# Mutating an antibody Fv against an Amycolatopsis winged helix-turn-helix protein

The target is a winged helix-turn-helix protein from Amycolatopsis.

Target sequence: MQITITPPLAPEDRLFLEDAAEGGALAHRARIVLLAAEGMAVKDIVTTLGVSKPTVILWRKRYAAEGIAGLADRPKPGRPRRVRPVVP

Starting Fv, with VH and VL each numbered sequentially: VH: QVQLQQSGAELARPGASVKLSCKATGYDFTLFHMQWVKQRPGQGMEWIGAIYALLDLSRYTQKFKGKATLTADKSSSTAFMQLRSLASEDSAVYYCARLSFTPFVDDGSYWGQGTTLTVSS VL: QAVVTQESALTTSPGETVTLTCRSSTGAVTPGNYVNWVQEKPDHLFTGLIGGTNKRNPGVPARFSGSLIGDKAALTITGAQTEDEAIYFCALILEDGLVFGGGTKLTVL

All structures here are predicted, and every statement about binding is computed from them rather than measured.

1. The first step is VL E95L + G97I, in CDR-L3. VL E95 grazes target R14 and L15, and VL G97 just reaches that same leucine. Predicted binding is reduced, so the starting design remains the parent. Neither new side chain finds a steady contact, and target E12 loses both its hydrogen bond from VH Q35 and its contact with VL I93. The added hydrophobic bulk may unsettle the loop, though either mutation could be responsible.

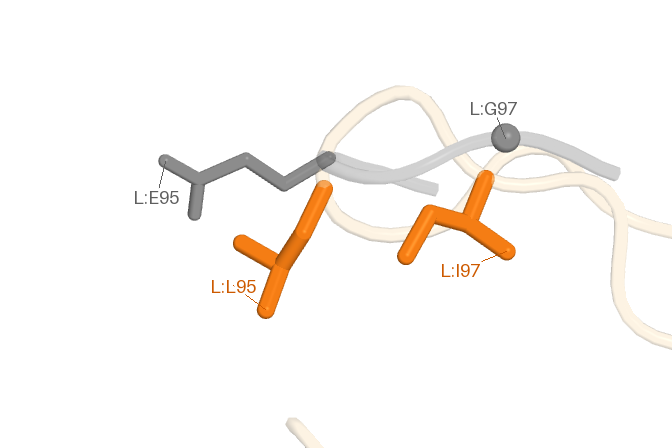
VL E95L + G97I, with the old binder laid onto the new pose, old side chains gray and new ones orange; target residues, blue elsewhere, are too distant to draw. In every panel, a dashed line is a polar contact in that particular model; the text counts only contacts that most of the models share.

2. In VL Y34F + I93L, both original residues rest against target P11, and VL I93 also meets target E12 and L15. The pair is computed to be unfavorable and is dropped. Both replacements touch only the proline, while VH Q35 and Y52 lose their hydrogen bonds to the target. A new contact between VH F32 and target R84 suggests that the whole Fv shifts.

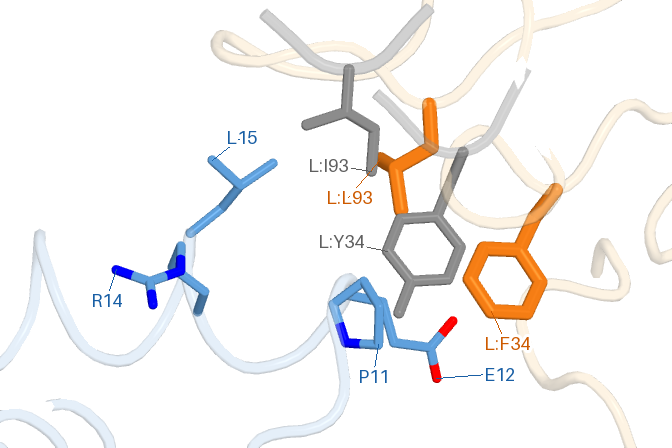
VL Y34F + I93L with target P11, E12, R14 and L15.

3. VH H33N replaces a CDR-H1 histidine that lies against target E12 and F16. This variant is predicted to bind worse than the parent. The asparagine hydrogen-bonds to target E12 but no longer reaches F16. VH A50 also leaves that phenylalanine, and the salt bridge from VH R59 to target D19 disappears. The histidine ring probably spans the acidic and aromatic neighbors in a way the smaller amide cannot.

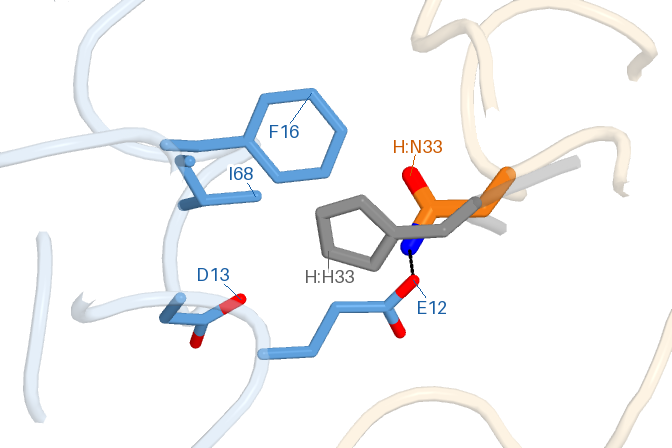
VH H33N with target E12, D13, F16 and I68.

4. VH L55I + VL G97D changes a CDR-H2 leucine nestled among target L26, I68, L71 and A72, along with the glycine beside target L15. The combination is predicted to be severely damaging. The Fv cannot be placed reliably, so there are no new contacts to interpret. A beta-branched side chain may fit the hydrophobic patch poorly, or CDR-L3 may need the flexibility of glycine.

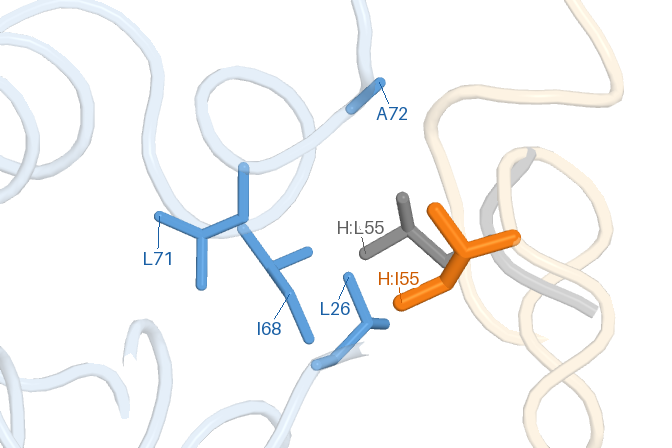
VH L55I, with the variant laid onto the parent's pose, among target L26, I68, L71 and A72.

5. VH T102S removes a methyl group from a CDR-H3 threonine that only brushes target A10. Predicted binding is improved, and the variant becomes the parent. The serine lightly touches target A10 and E12, and nearby VH F104 gains a contact with target E66. Since the serine itself contributes little surface, the benefit may come from letting the loop settle against the target.

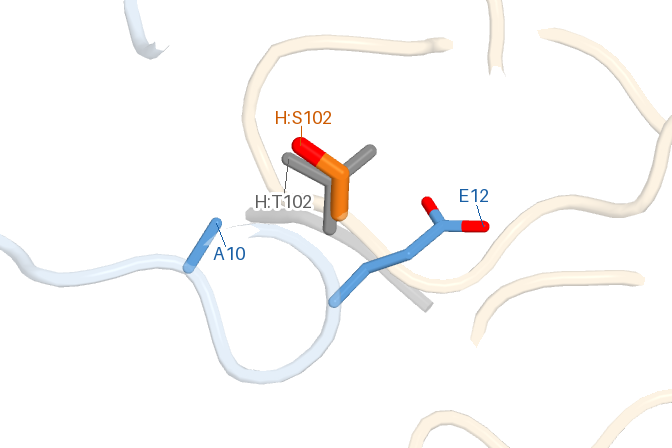
VH T102S beside target A10 and E12.

6. VH Y52F takes the hydroxyl off a CDR-H2 ring that sits against target F16, I68 and A69. The mutation is predicted to be helpful and is carried forward. Phenylalanine keeps the same neighbors. The tyrosine's hydrogen bond to the backbone of target A69, seen in the starting design, is already absent in the parent, so the mutation plausibly removes an unpaired polar group from a greasy site.

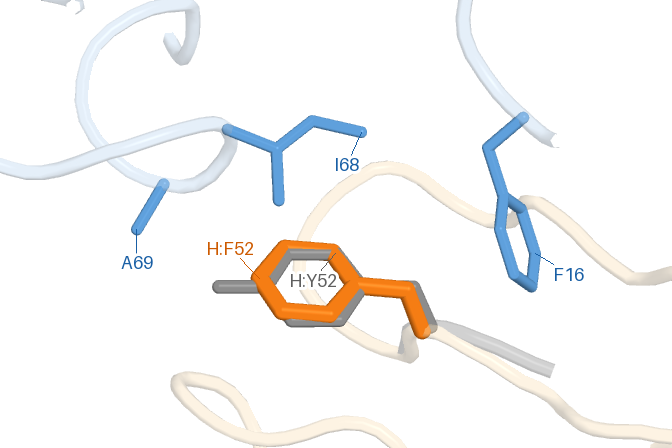
VH Y52F with target F16, I68 and A69.

7. VL N33H + E95D alters a CDR-L1 asparagine with no stable target contact and a glutamate whose backbone, in this parent, hydrogen-bonds to target R14. Together they are computed to be favorable, giving a new parent. VL H33 skims target P11, and VL D95 keeps the backbone bond. The larger change is in the other chain: VH H33 and Q35 give up their bonds to the side chain of target E12, VH H33 and the backbone of VH F101 now bond to its main chain, and VH H33 also bonds to target D13. This rearrangement may explain the gain, but this step cannot assign it to either mutation.

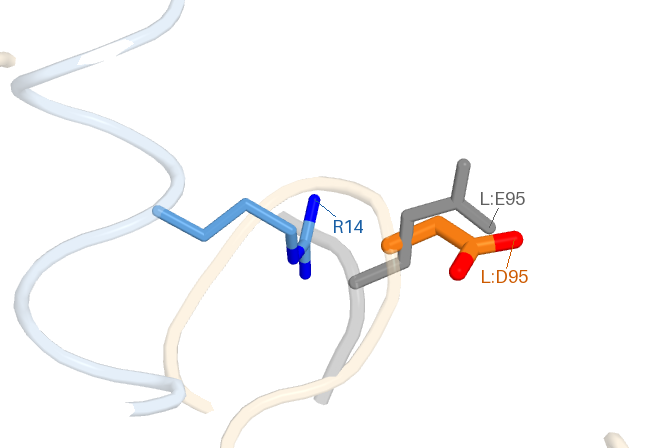
VL E95D beside target R14.

8. In VH F101I + VL L94N, the phenylalanine lies against target E12 and hydrogen-bonds to it through its backbone, while the leucine's backbone bonds to target R14. Predicted binding is reduced, and the parent stays. VH I101 still touches target E12 and VL N94 grazes target L15, but the backbone bonds are gone, even as VH Q35 regains its bond to E12. The original side chains may help hold their loops in position for main-chain bonding.

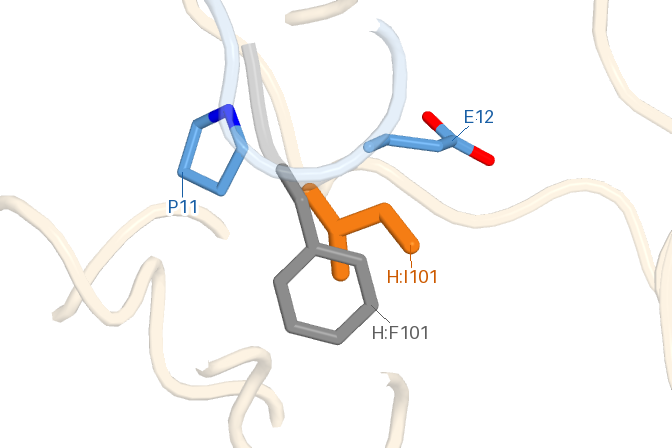
VH F101I with target P11 and E12.

9. VH S58A changes a CDR-H2 serine at the edge of target F16. Predicted binding is essentially unchanged, and the mutation is not kept. Alanine makes the same glancing contact, so the hydroxyl appears to contribute little.

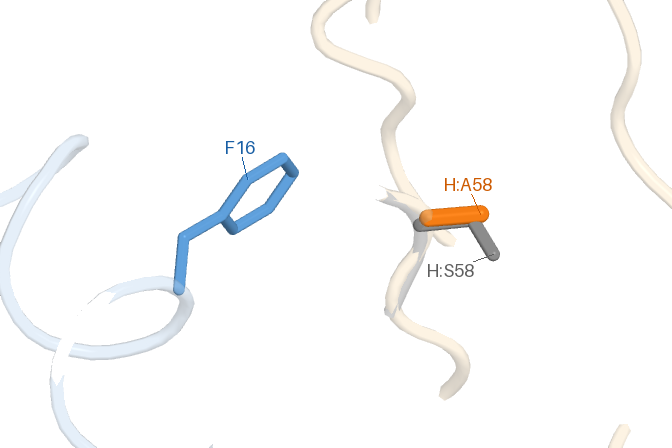
VH S58A beside target F16.

10. VH L55W puts a large aromatic in place of the leucine that meets target L26, I68, L71 and A72. The variant is predicted to bind far worse. Tryptophan reaches target L17 and A20 but leaves A72. Meanwhile VH L57 loses target L26, VH F104 loses target P8, and the main-chain bond between VH F101 and target E12 breaks. The ring is probably too large for the patch, gaining its own contacts by displacing others.

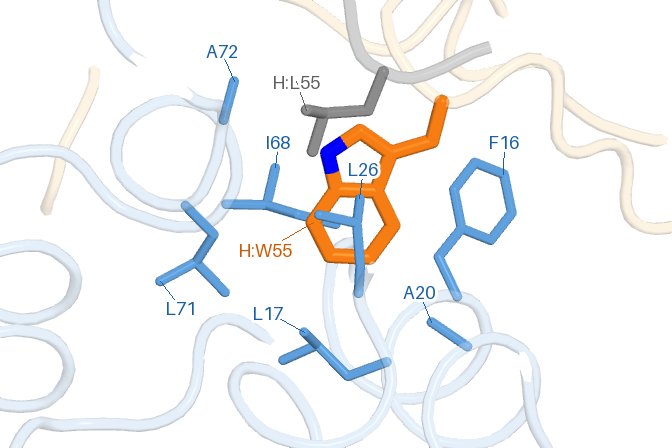
VH L55W among target F16, L17, A20, L26, I68, L71 and A72.

11. VH L57A + VL Y34V shortens a leucine touching target F16 and L26 and a tyrosine touching target P11. This is computed to be strongly unfavorable. The alanine retains only target F16, the valine still meets P11, and VH H33 and F101 lose their hydrogen bonds to target E12. Thinner hydrophobic coverage is a likely cause, although the two mutations' shares cannot be separated.

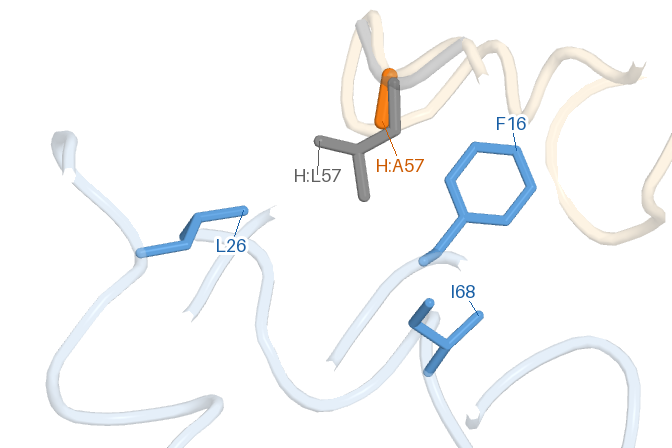
VH L57A with target F16, L26 and I68.

12. VH S102F enlarges the CDR-H3 serine, which in this parent sits against target E12. The mutation is predicted to be harmful. The ring lies on target P8 and A10, which VH P103 no longer touches, and VH F101 loses its main-chain pairing with target E12. Phenylalanine seems to take its neighbor's place. Together with the threonine-to-serine result, this argues for a small residue here.

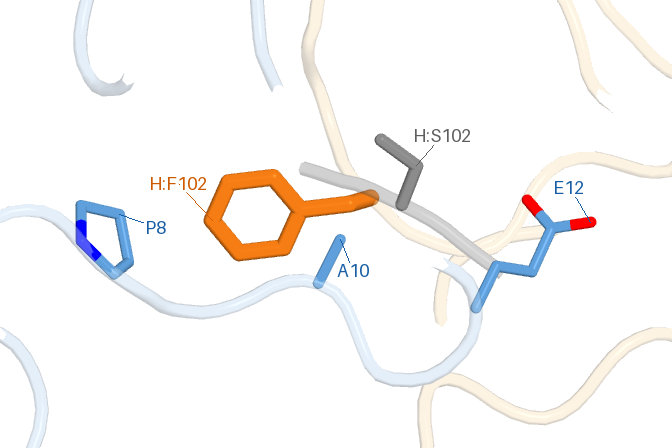
VH S102F with target P8, A10 and E12.

13. VH H33K replaces the histidine that contacts target E12 and F16 and hydrogen-bonds to D13 and the E12 backbone. The lysine variant is predicted to bind worse. It touches both E12 and F16 and forms a salt bridge with D13, but the target's E12 backbone loses its bonds to this position and to VH F101. As with asparagine, a new polar interaction apparently cannot make up for the ring's geometry.

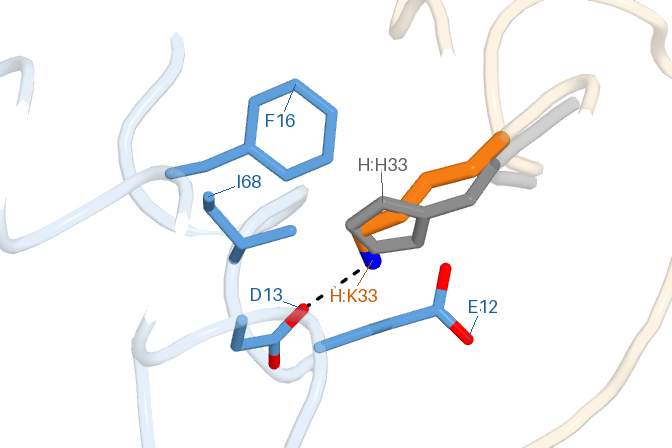
VH H33K with target E12, D13, F16 and I68.

14. VH D107S removes a charge from a CDR-H3 position that makes no lasting contact with the target. It is predicted to be harmless but brings no gain, so the parent stands. The serine also stays clear of the target, which probably explains the indifference.

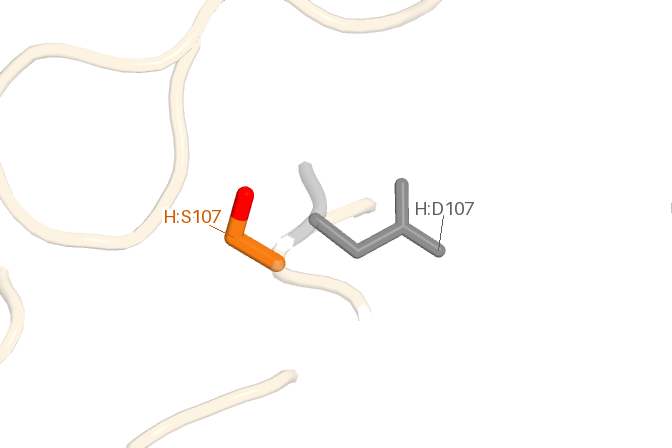
VH D107S, with no target residue near enough to draw.

15. VH L31A trims a CDR-H1 leucine that just reaches target A69. Predicted binding is about the same, and leucine is retained. Alanine keeps the faint contact, suggesting that the longer side chain does little work.

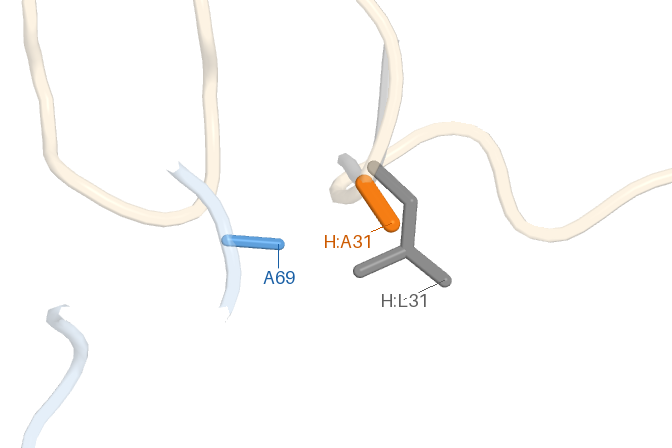
VH L31A beside target A69.

16. VH L31Y puts a ring at that position on the fringe of target A69. It is predicted to be tolerated, without displacing the parent. Tyrosine makes fuller contact with target A69 and adds V83, yet this peripheral surface seems to be worth little.

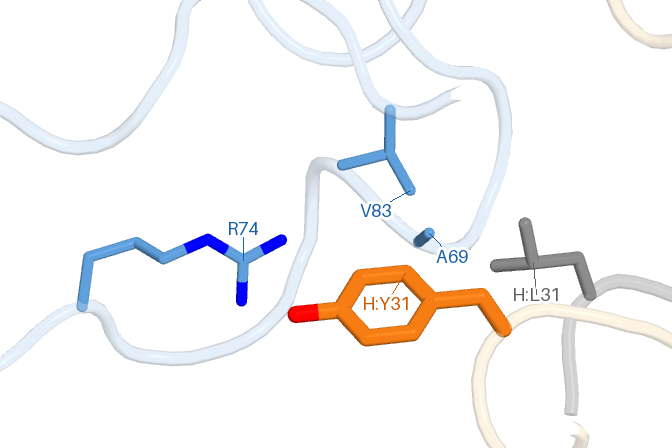
VH L31Y with target A69, R74 and V83.

17. VL D95E restores glutamate where the aspartate's backbone bonds to target R14. Predicted binding is effectively unchanged, and the parent keeps aspartate. The bond persists, as is reasonable for a main-chain interaction. Because this variant still carries VL N33H, the histidine is the likelier source of the gain in step 7, though its light contact with target P11 does not explain why.

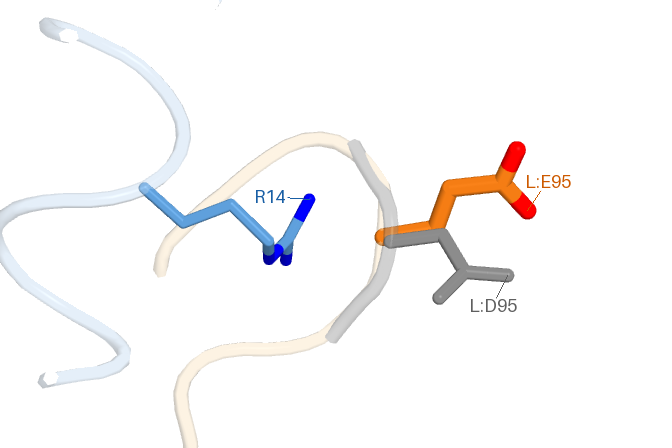
VL D95E beside target R14.

The best design is the parent established in step 7, carrying VH Y52F + T102S and VL N33H + E95D. It is predicted to bind far better than the starting Fv, and its interface is modelled with confidence.

Final sequences: VH: QVQLQQSGAELARPGASVKLSCKATGYDFTLFHMQWVKQRPGQGMEWIGAIFALLDLSRYTQKFKGKATLTADKSSSTAFMQLRSLASEDSAVYYCARLSFSPFVDDGSYWGQGTTLTVSS VL: QAVVTQESALTTSPGETVTLTCRSSTGAVTPGHYVNWVQEKPDHLFTGLIGGTNKRNPGVPARFSGSLIGDKAALTITGAQTEDEAIYFCALILDDGLVFGGGTKLTVL

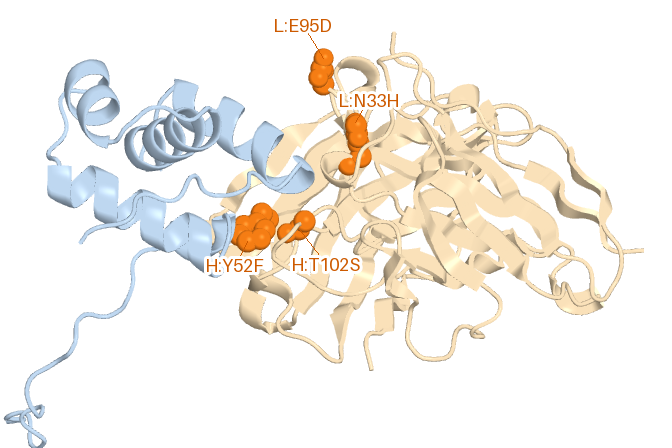
The whole final complex, with the target pale blue, the binder pale orange and side chains that differ from the start as orange spheres.

Against this target, the predictions favor a closely fitted hydrophobic CDR-H2 over target F16, L26, I68, A69, L71 and A72. That means phenylalanine at VH 52 and leucines at VH 54, 55 and 57, with VH R59 pairing with target D19 at the edge. VH L54 and R59 are never mutated, so their roles rest on modelled contacts alone.

Around target E12 and D13, they favor histidine at VH 33, a main-chain hydrogen bond from VH F101, and a small serine at VH 102. This leaves VH P103 and F104 free to cover target P8 and A10, with the phenylalanine extending along target Y63 to G67. VL Y34 and I93 cover target P11, histidine appears preferable at VL 33, and the CDR-L3 backbone holds target R14 with either acidic residue at VL 95.

The changes to avoid are large aromatics at VH 55 or 102 and asparagine or lysine at VH 33. Replacing VL G97, Y34, I93 or L94, or VH L57 or F101, also looks risky, though that evidence comes only from paired mutations. VH 31, 58 and 107 accept the substitutions tried. Extra contacts at one residue bring no predicted benefit when they come at the cost of the neighbors' packing and the hydrogen bonds to the backbone of target E12.